A tryptophan on the N-terminal strand of a plasmid stabilisation system protein from Capnocytophaga marked the site, together with a tyrosine and a mix of aliphatic and charged side chains on the adjoining helices. The binder was a 122-residue nanobody, numbered sequentially along its chain. All structures and outcomes described here were computed, and none was measured.

Target sequence: MKVKWTQEAERNYNDTLDYWDERNGSFSYSDKITKALIDLEKEISIDPYALSYYNKDLNIYRRTILKGKFLVYYKVDKEKNIIEIRHFRSSKQKPLF

Starting nanobody: EVQLVESGGGLVQPGRSLTLSCAASGFTIRHSLIGWYRQAPGKQRELVAAIVRAETNYADSVKGRFTISRDNAKNSIYLQMNSLRPEDTALYYCALSSSLLPELDEDDADYWGQGTQVTVSS

A model of the two together, with the target as the first chain:
């Protein structure tokens, strides 16, 4: 399935990487975040349901990366064969669920 | 408005080198998946090389010969092409994607440049 990010999710990602680059004075941790997201995109493109938590009221799936430090929320559109990443959050922020 | 402008194409002899440039405007490419695709006449467009942060991906046919790089200050990417072969002859495109996966069919990119022609011939 094809993976796409919403504008909000792109902003979440960009802001997160900018924050850690500035805080650490180094790209090392933000590069780990990007690598984990690449690996996650590959996994969900093959099987979007495995290792996910589903909220039926929001009709959204959640997965985690980096041992639960970040949360990735996505919708699955089987008709269009698209996975849409809607939100990307730190586990320290209020989760959608 | 996002624009991608390729440059640096030309006619070169086999075994020579060429550097392609892609300047992006209307979008900051610092954290994004951006890369090079090529299309030879009568063939499907194929991935050549892509970069996102520290991660790169290359087509098997160009590994060891081509190098992608990014200059965040110029908001640009480059493709260094060494040991050019006649089969590298194609129209080369710069493309930007919201996805972070560099393995692509031709429909994965959101924005495309107009392309720059590379012709490798004796």
């Amino acid at each position: 399935m094809k993976v796409k990010w919403t504008q909000e999710a792109e902003r979440n990602y960009n802001d997160t990487l900018d924050y850690w680059d500035e805080r650490n004075g180094s790209f090392s941790y933000s590069d780990k975040i990007t690598k984990a997201l690449i690996d996650l995109e590959k996994e969900i493109s093959i099987d979007p349901y495995a290792l996910s938590y589903y909220n039926k009221d929001l009709n959204i799936y959640r997965r985690t990366i980096l041992k639960g430090k970040f949360l990735v929320y996505y919708k699955v559109d089987k008709e269009k064969n698209i996975i849409e990443i809607r939100h990307f959050r730190s586990s320290k922020q209020k989760p959608l669920f | 408005e996002v624009q991608l402008v390729e440059s640096g194409g030309g006619l070169v002899q086999p075994g020579r080198s060429l550097t392609l440039s892609c300047a992006a405007s209307g979008f900051t490419i610092r954290h994004s998946l951006i890369g090079w695709y090529r299309q030879a006449p009568g063939k499907q467009r194929e991935l050549v090389a892509a970069i996102v942060r520290a991660e790169t991906n290359y087509a098997d046919s160009v590994k060891g010969r081509f190098t992608i790089s990014r200059d965040n200050a110029k908001n640009s990417i480059y493709l260094q092409m060494n040991s050019l072969r006649p089969e590298d002859t194609a129209l080369y495109y710069c493309a930007l994607s919201s996805s972070l996966l560099p393995e692509l069919d031709e429909d994965d990119a959101d924005y495309w440049g107009q392309g720059t022609q590379v012709t490798v011939s004796s």

In the starting design, which served as the first lead, CDR3 residue Leu100 lay against target Trp5, Tyr13, Leu37 and Glu41, while binder Asp108 and Asp110 paired with target Lys2 and Lys4. CDR1 met the target helix bearing Tyr13 and Asp18, and CDR2 residue Arg53 bridged target Asp21 and Asp31.

Ala54Lys + Glu55Asp pushed predicted binding downward. In CDR2, Lys54 formed a salt bridge with target Asp31, but the shorter Asp55 lost the glutamate's packing against target Lys35 and only grazed Ile38. The new charge pair apparently did not repay that loss, although the swaps were not separated.

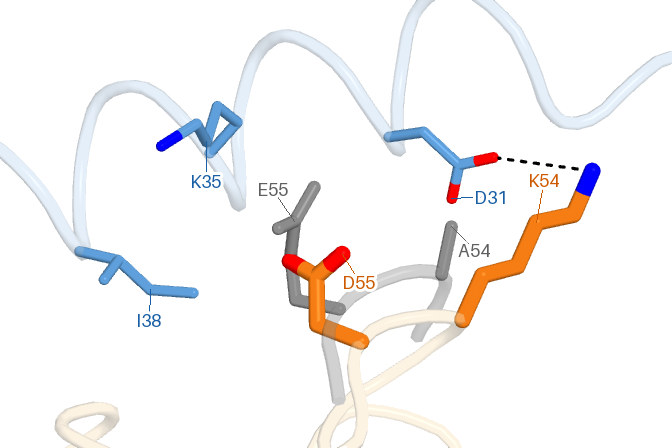
Ala54Lys + Glu55Asp beside target Asp31, Lys35 and Ile38, with old side chains gray, new ones orange and target residues blue. The close-ups each come from a single predicted structure, whose polar contacts are dashed; the text follows the consensus of the predictions, so the two can differ.

For Arg53Leu, predicted binding showed no clear movement. The arginine had paired with target Asp21 and Asp31 and hydrogen-bonded to Ser30, whereas leucine rested on Thr34 and Lys35. The pose shifted, and binder Arg30 left target Asp18 for Asp31 and Phe27, which may have compensated.

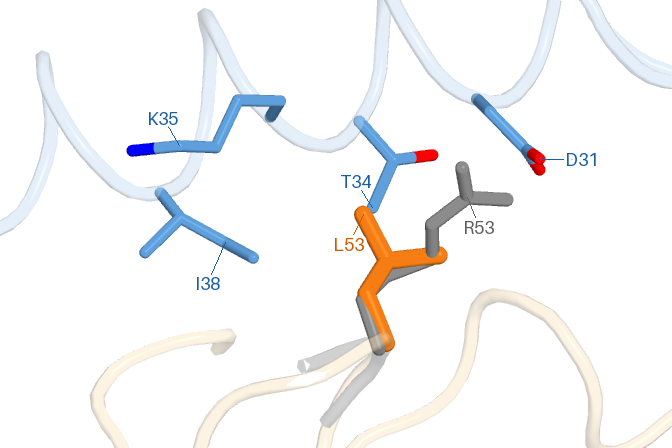
Arg53Leu near target Asp31, Thr34 and Lys35, with the old binder superposed on the new pose.

Predicted binding after Ala54Asn + Leu100Tyr was far worse than that of the current lead. The mutant could not be placed reliably on the target. A bulky, hydroxyl-bearing ring may have fitted poorly in the leucine's hydrophobic niche, but the CDR2 swap could also have contributed.

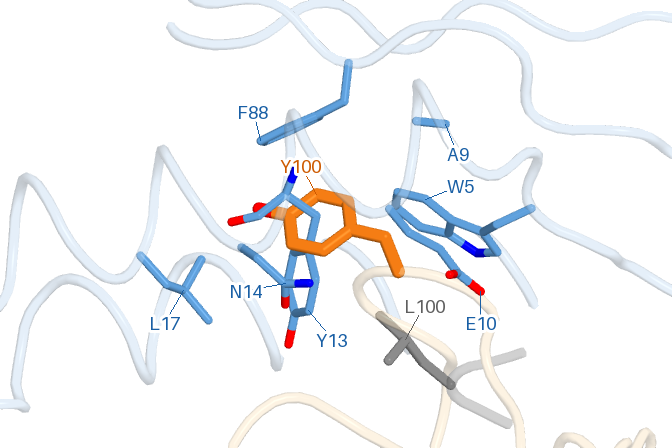
Leu100Tyr laid onto the earlier pose, near target Trp5, Glu10 and Tyr13.

The model indicated that Leu100Ala greatly weakened the interface, leaving no dependable pose. This single swap removed most of the side chain that had reached target Trp5, Tyr13 and Leu37, suggesting that the leucine was a hydrophobic anchor.

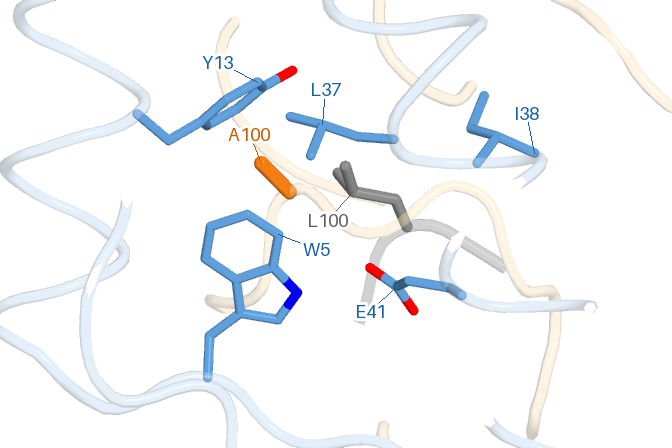
Leu100Ala laid onto the earlier pose, among target Trp5, Tyr13, Leu37 and Glu41.

Ser98Ile + Asp107Glu drove predicted binding sharply downward. In CDR3, Ile98 settled against target Trp5 and Glu10, but position 107 lost its backbone hydrogen bond to target Lys2. Binder Arg30 and Arg53 also lost their salt bridges to target Asp18 and Asp21, so the disturbance reached the other loops.

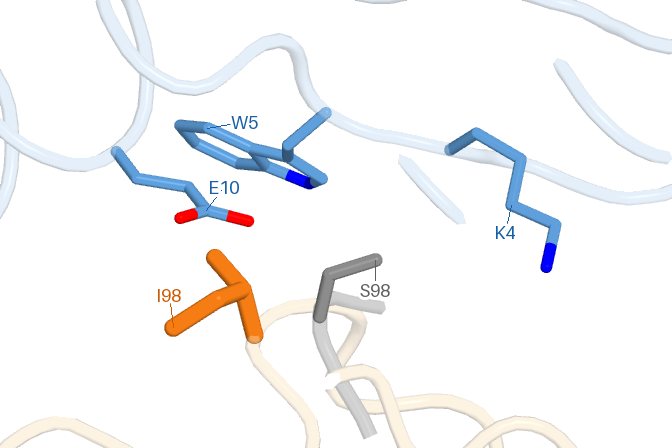
Ser98Ile beside target Lys4, Trp5 and Glu10.

For Arg30Val + Leu100Phe, the direction of predicted binding was steeply downward, and no trustworthy pose emerged. Valine could not reproduce the CDR1 arginine's salt bridge to target Asp18, and a flat ring may have been a poor substitute for the branched leucine. Either swap could have been responsible.

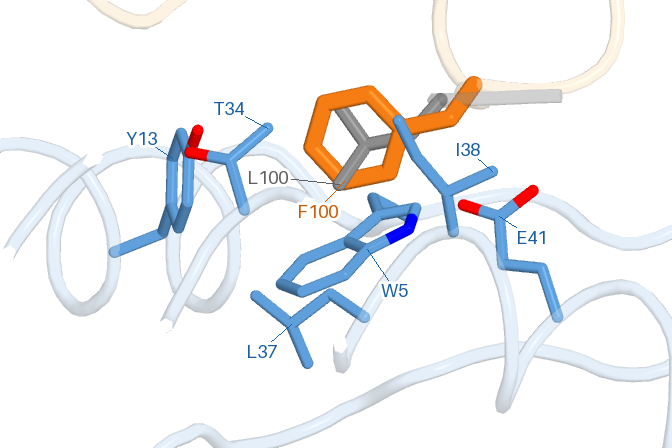
Leu100Phe among target Trp5, Tyr13, Leu37 and Glu41.

Predicted binding after His31Asn + Leu101Asn was far better than that of the current lead, and both swaps were carried forward. In CDR1, Asn31 kept the backbone hydrogen bond to target Tyr13 and the packing against Tyr13 and Leu17, while hydrogen-bonding to Asn14 in place of Asp18. In CDR3, Asn101 retained only target Lys42 of the leucine's partners, and binder Pro102 took up contact with target Ile38. Compact amides may have suited these partly polar surroundings, though neither swap could be credited alone.

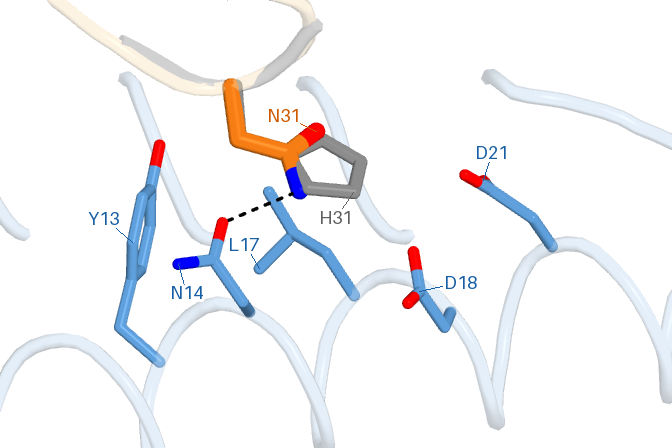
His31Asn beside target Tyr13, Asn14, Leu17 and Asp18.

According to the model, Asn101Glu + Ala109Asp weakened the interface. Asp109 gained a salt bridge to target Lys4, but Glu101 left target Lys42 and merely brushed Glu41, while binder Leu100 slipped off target Trp5 and Tyr13. Repulsion between the two glutamates may have displaced the loop.

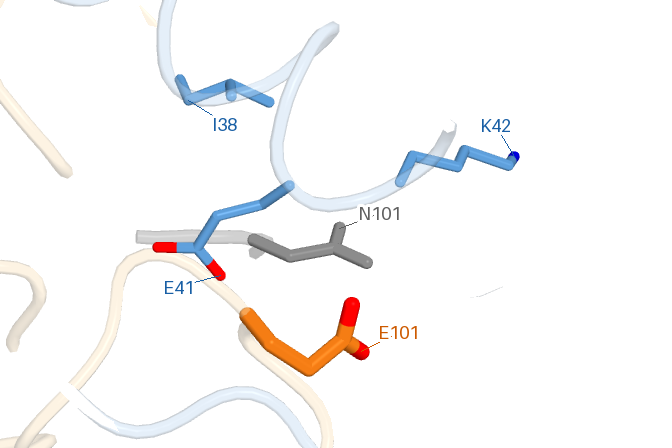
Asn101Glu near target Ile38, Glu41 and Lys42.

Pro102Ile left predicted binding essentially where it was, and the proline was kept. Both side chains lay against target Ile38. Binder Asn101 gained a backbone hydrogen bond to target Glu41 but left Lys42, and binder Ser99 lost its bond to that glutamate, in what seemed an even exchange.

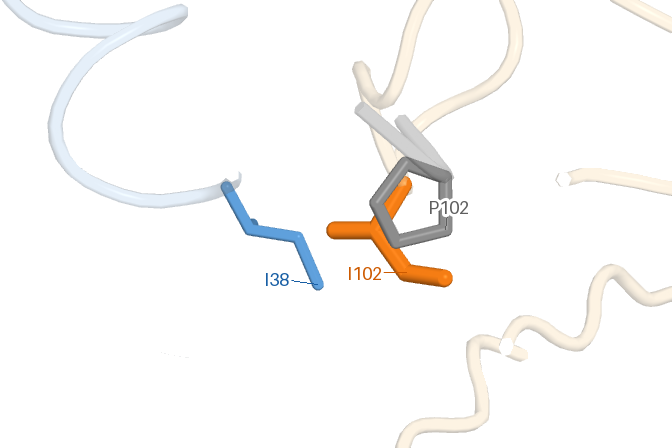
Pro102Ile beside target Ile38.

With Ser99Arg + Asn101Trp, the predicted trend in binding was strongly downward. Trp101 covered target Ile38 and Lys42, but Arg99 gave up the serine's hydrogen bond to target Glu41 without forming a salt bridge. Binder Glu103 and Asp110 lost their pairings with target Lys42 and Lys4, perhaps because CDR3 had to accommodate two large side chains.

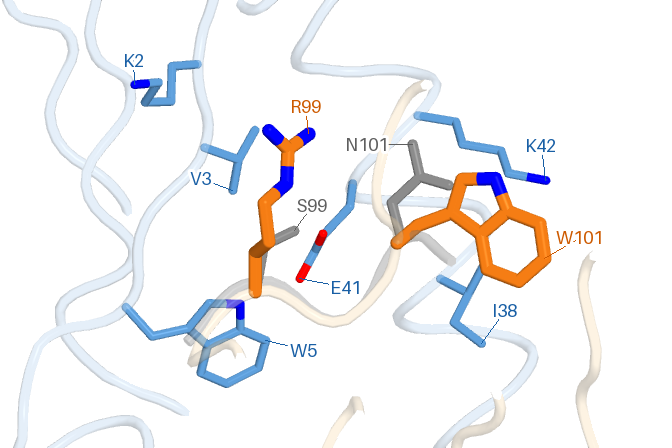
Ser99Arg + Asn101Trp near target Trp5, Ile38, Glu41 and Lys42.

Computed binding after Arg53Leu + Asp110Glu was worse than that of the current lead. Leu53 again forfeited the arginine's salt bridges, while Glu110 lost target Lys4 and sat near the like-charged target Glu10. Since Arg53Leu alone had been neutral, the swap at 110 was the likelier cause, though that comparison involved an earlier lead.

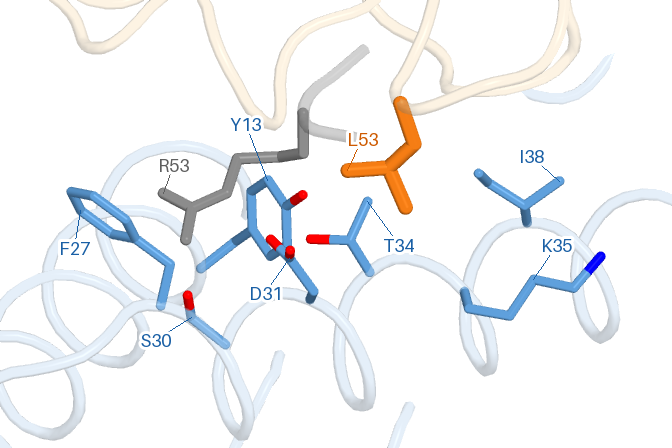
Arg53Leu near target Ser30, Asp31, Thr34 and Lys35.

In the model, Asn31His + Ser98Asn left the interface about as strong as before, and the mutant was not adopted. His31 recovered its hydrogen bond to target Asp18, and Asn98 made a backbone-to-backbone bond with target Trp5, while binder Ser99 lost its bond to target Glu41. Either histidine cost little here or Asn98 offset it.

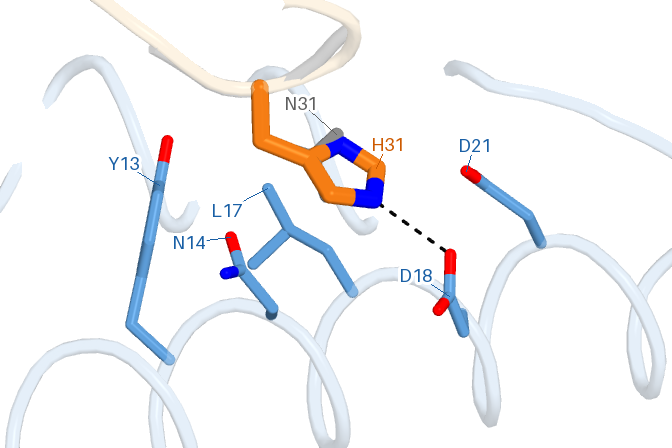
Asn31His beside target Tyr13, Asn14, Leu17 and Asp18.

Ala54Leu moved predicted binding downward. Both residues touched target Asp31, so the contacts did not explain the decline. A larger hydrophobic group may simply have been unwelcome beside a carboxylate.

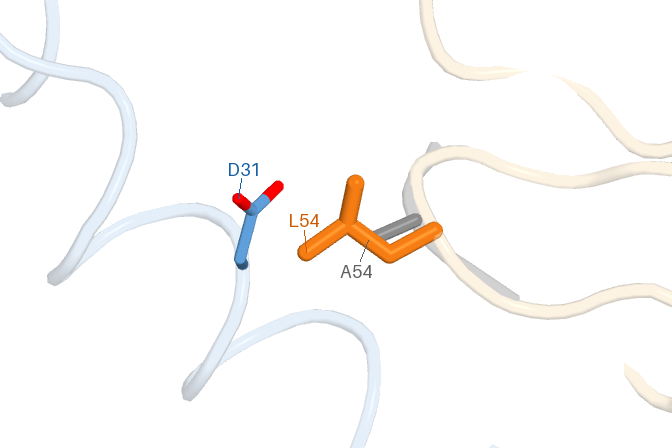
Ala54Leu beside target Asp31.

For Ser99Glu + Leu100Trp, predicted binding fell steeply, and the nanobody's placement was uncertain. Glu99 put an acid where serine had bonded to target Glu41, and tryptophan was probably too large for the leucine's niche. Their separate effects could not be resolved.

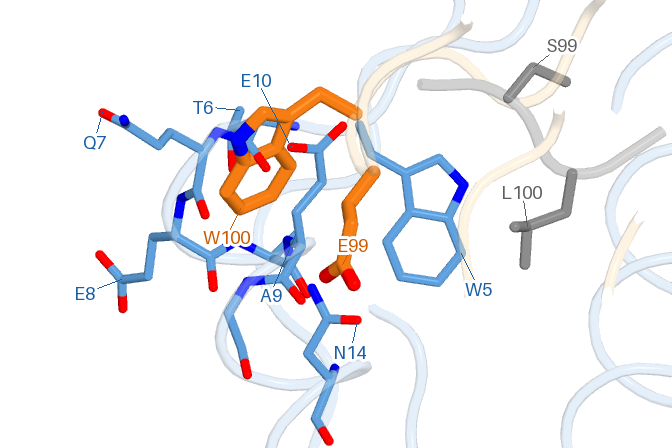
Ser99Glu + Leu100Trp laid onto the earlier pose, near target Trp5, Glu10 and Asn14.

Expected binding after Asn31His + Glu103Gln was poorer than that of the current lead. His31 made its familiar contacts, while the neutral Gln103 lost the salt bridge to target Lys42. That missing charge pair was a plausible cause, although a cost from histidine could not be excluded.

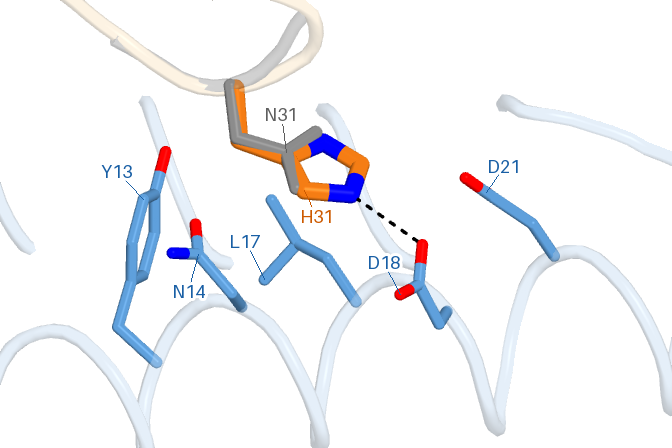
Asn31His with target Tyr13, Asn14, Asp18 and Asp21.

The model indicated that Asn31Gly + Asp105Tyr severely weakened the interface. Gly31 kept the backbone bond to target Tyr13 but had no side chain to engage Tyr13, Asn14 or Leu17. Binder position 105 made no lasting target contact before or after, which pointed toward the glycine without ruling out a change in CDR3 shape.

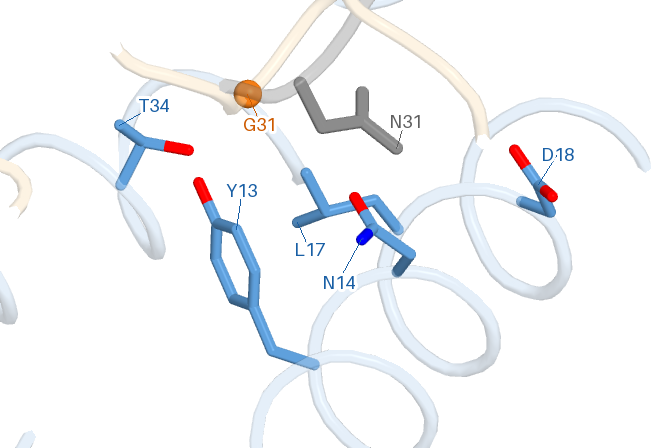
Asn31Gly beside target Tyr13, Asn14 and Leu17.

Asn31Trp + Ser98Phe sent predicted binding far downward. No reliable pose was obtained, so new contacts could not be assigned. The aromatic rings may have crowded the target around Tyr13 and Trp5, where small polar side chains had sat.

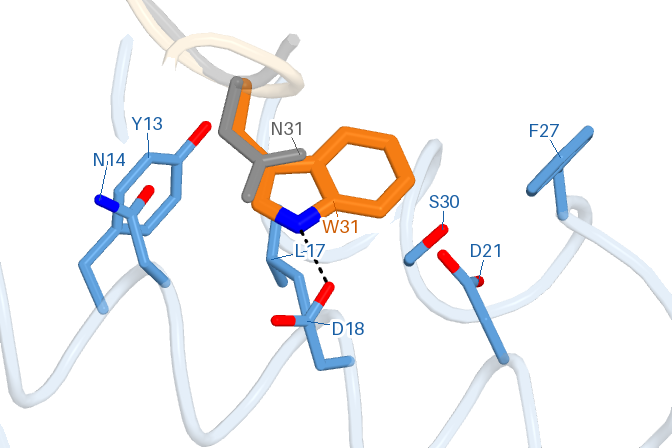
Asn31Trp near target Tyr13, Leu17, Asp21 and Phe27.

For Ser99Tyr, the direction of predicted binding was upward, and the mutant became the current lead. Tyr99 lost the serine's hydrogen bond and only skimmed target Val3, Trp5 and Glu41, while binder Asn101 gained a backbone hydrogen bond to that glutamate. The ring's own contacts did not explain the gain, which may have come from a subtle reseating of CDR3.

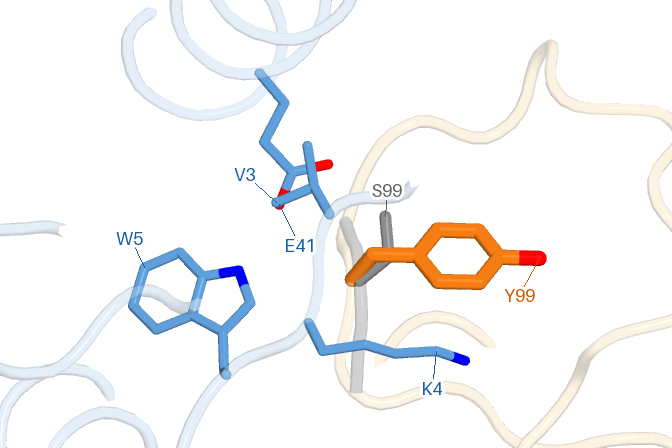
Ser99Tyr beside target Val3, Lys4, Trp5 and Glu41.

The best design overall carried His31Asn + Ser99Tyr + Leu101Asn. Its interface was modelled with confidence, and its predicted binding was far better than that of the starting nanobody.

Final sequence: EVQLVESGGGLVQPGRSLTLSCAASGFTIRNSLIGWYRQAPGKQRELVAAIVRAETNYADSVKGRFTISRDNAKNSIYLQMNSLRPEDTALYYCALSSYLNPELDEDDADYWGQGTQVTVSS

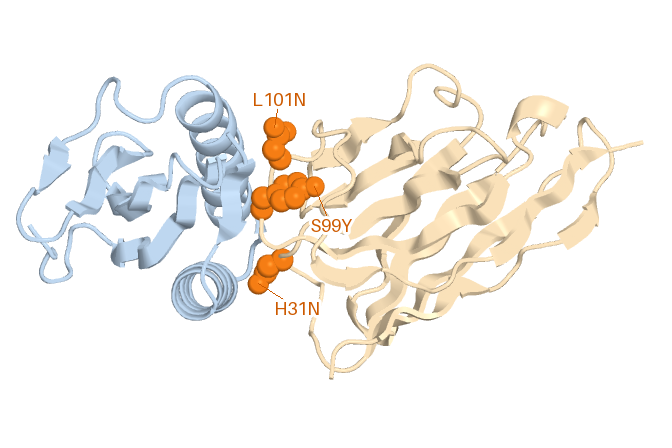
The final complex, with the target pale blue, the binder pale orange and the side chains that differ from the start shown as orange spheres.

Taken together, the predictions favored a leucine at binder position 100, seated against target Trp5, Tyr13 and Leu37. Around it they favored the combination of Asn31, against target Tyr13, Asn14, Leu17 and Asp18, and Asn101, beside target Ile38, Glu41 and Lys42. Tyrosine was preferred to serine at binder position 99, and alanine to leucine at 54. The best design also kept a rim of complementary charges, with binder Arg30, Glu103, Asp108 and Asp110 facing target Asp18, Lys42, Lys2 and Lys4, respectively. Binder Arg53 bridged two target aspartates, yet leucine was tolerated there as a single swap, as was isoleucine at 102.

The predictions most clearly disfavored trimming binder Leu100 to alanine. On the less direct evidence of paired swaps, they also disfavored aromatic rings at 100, glycine or tryptophan at 31, acids at 99 or 101 near target Glu41, and changes that broke the CDR3 salt bridges to the target's lysines. An added salt bridge did not improve predicted binding when existing packing was lost along with it.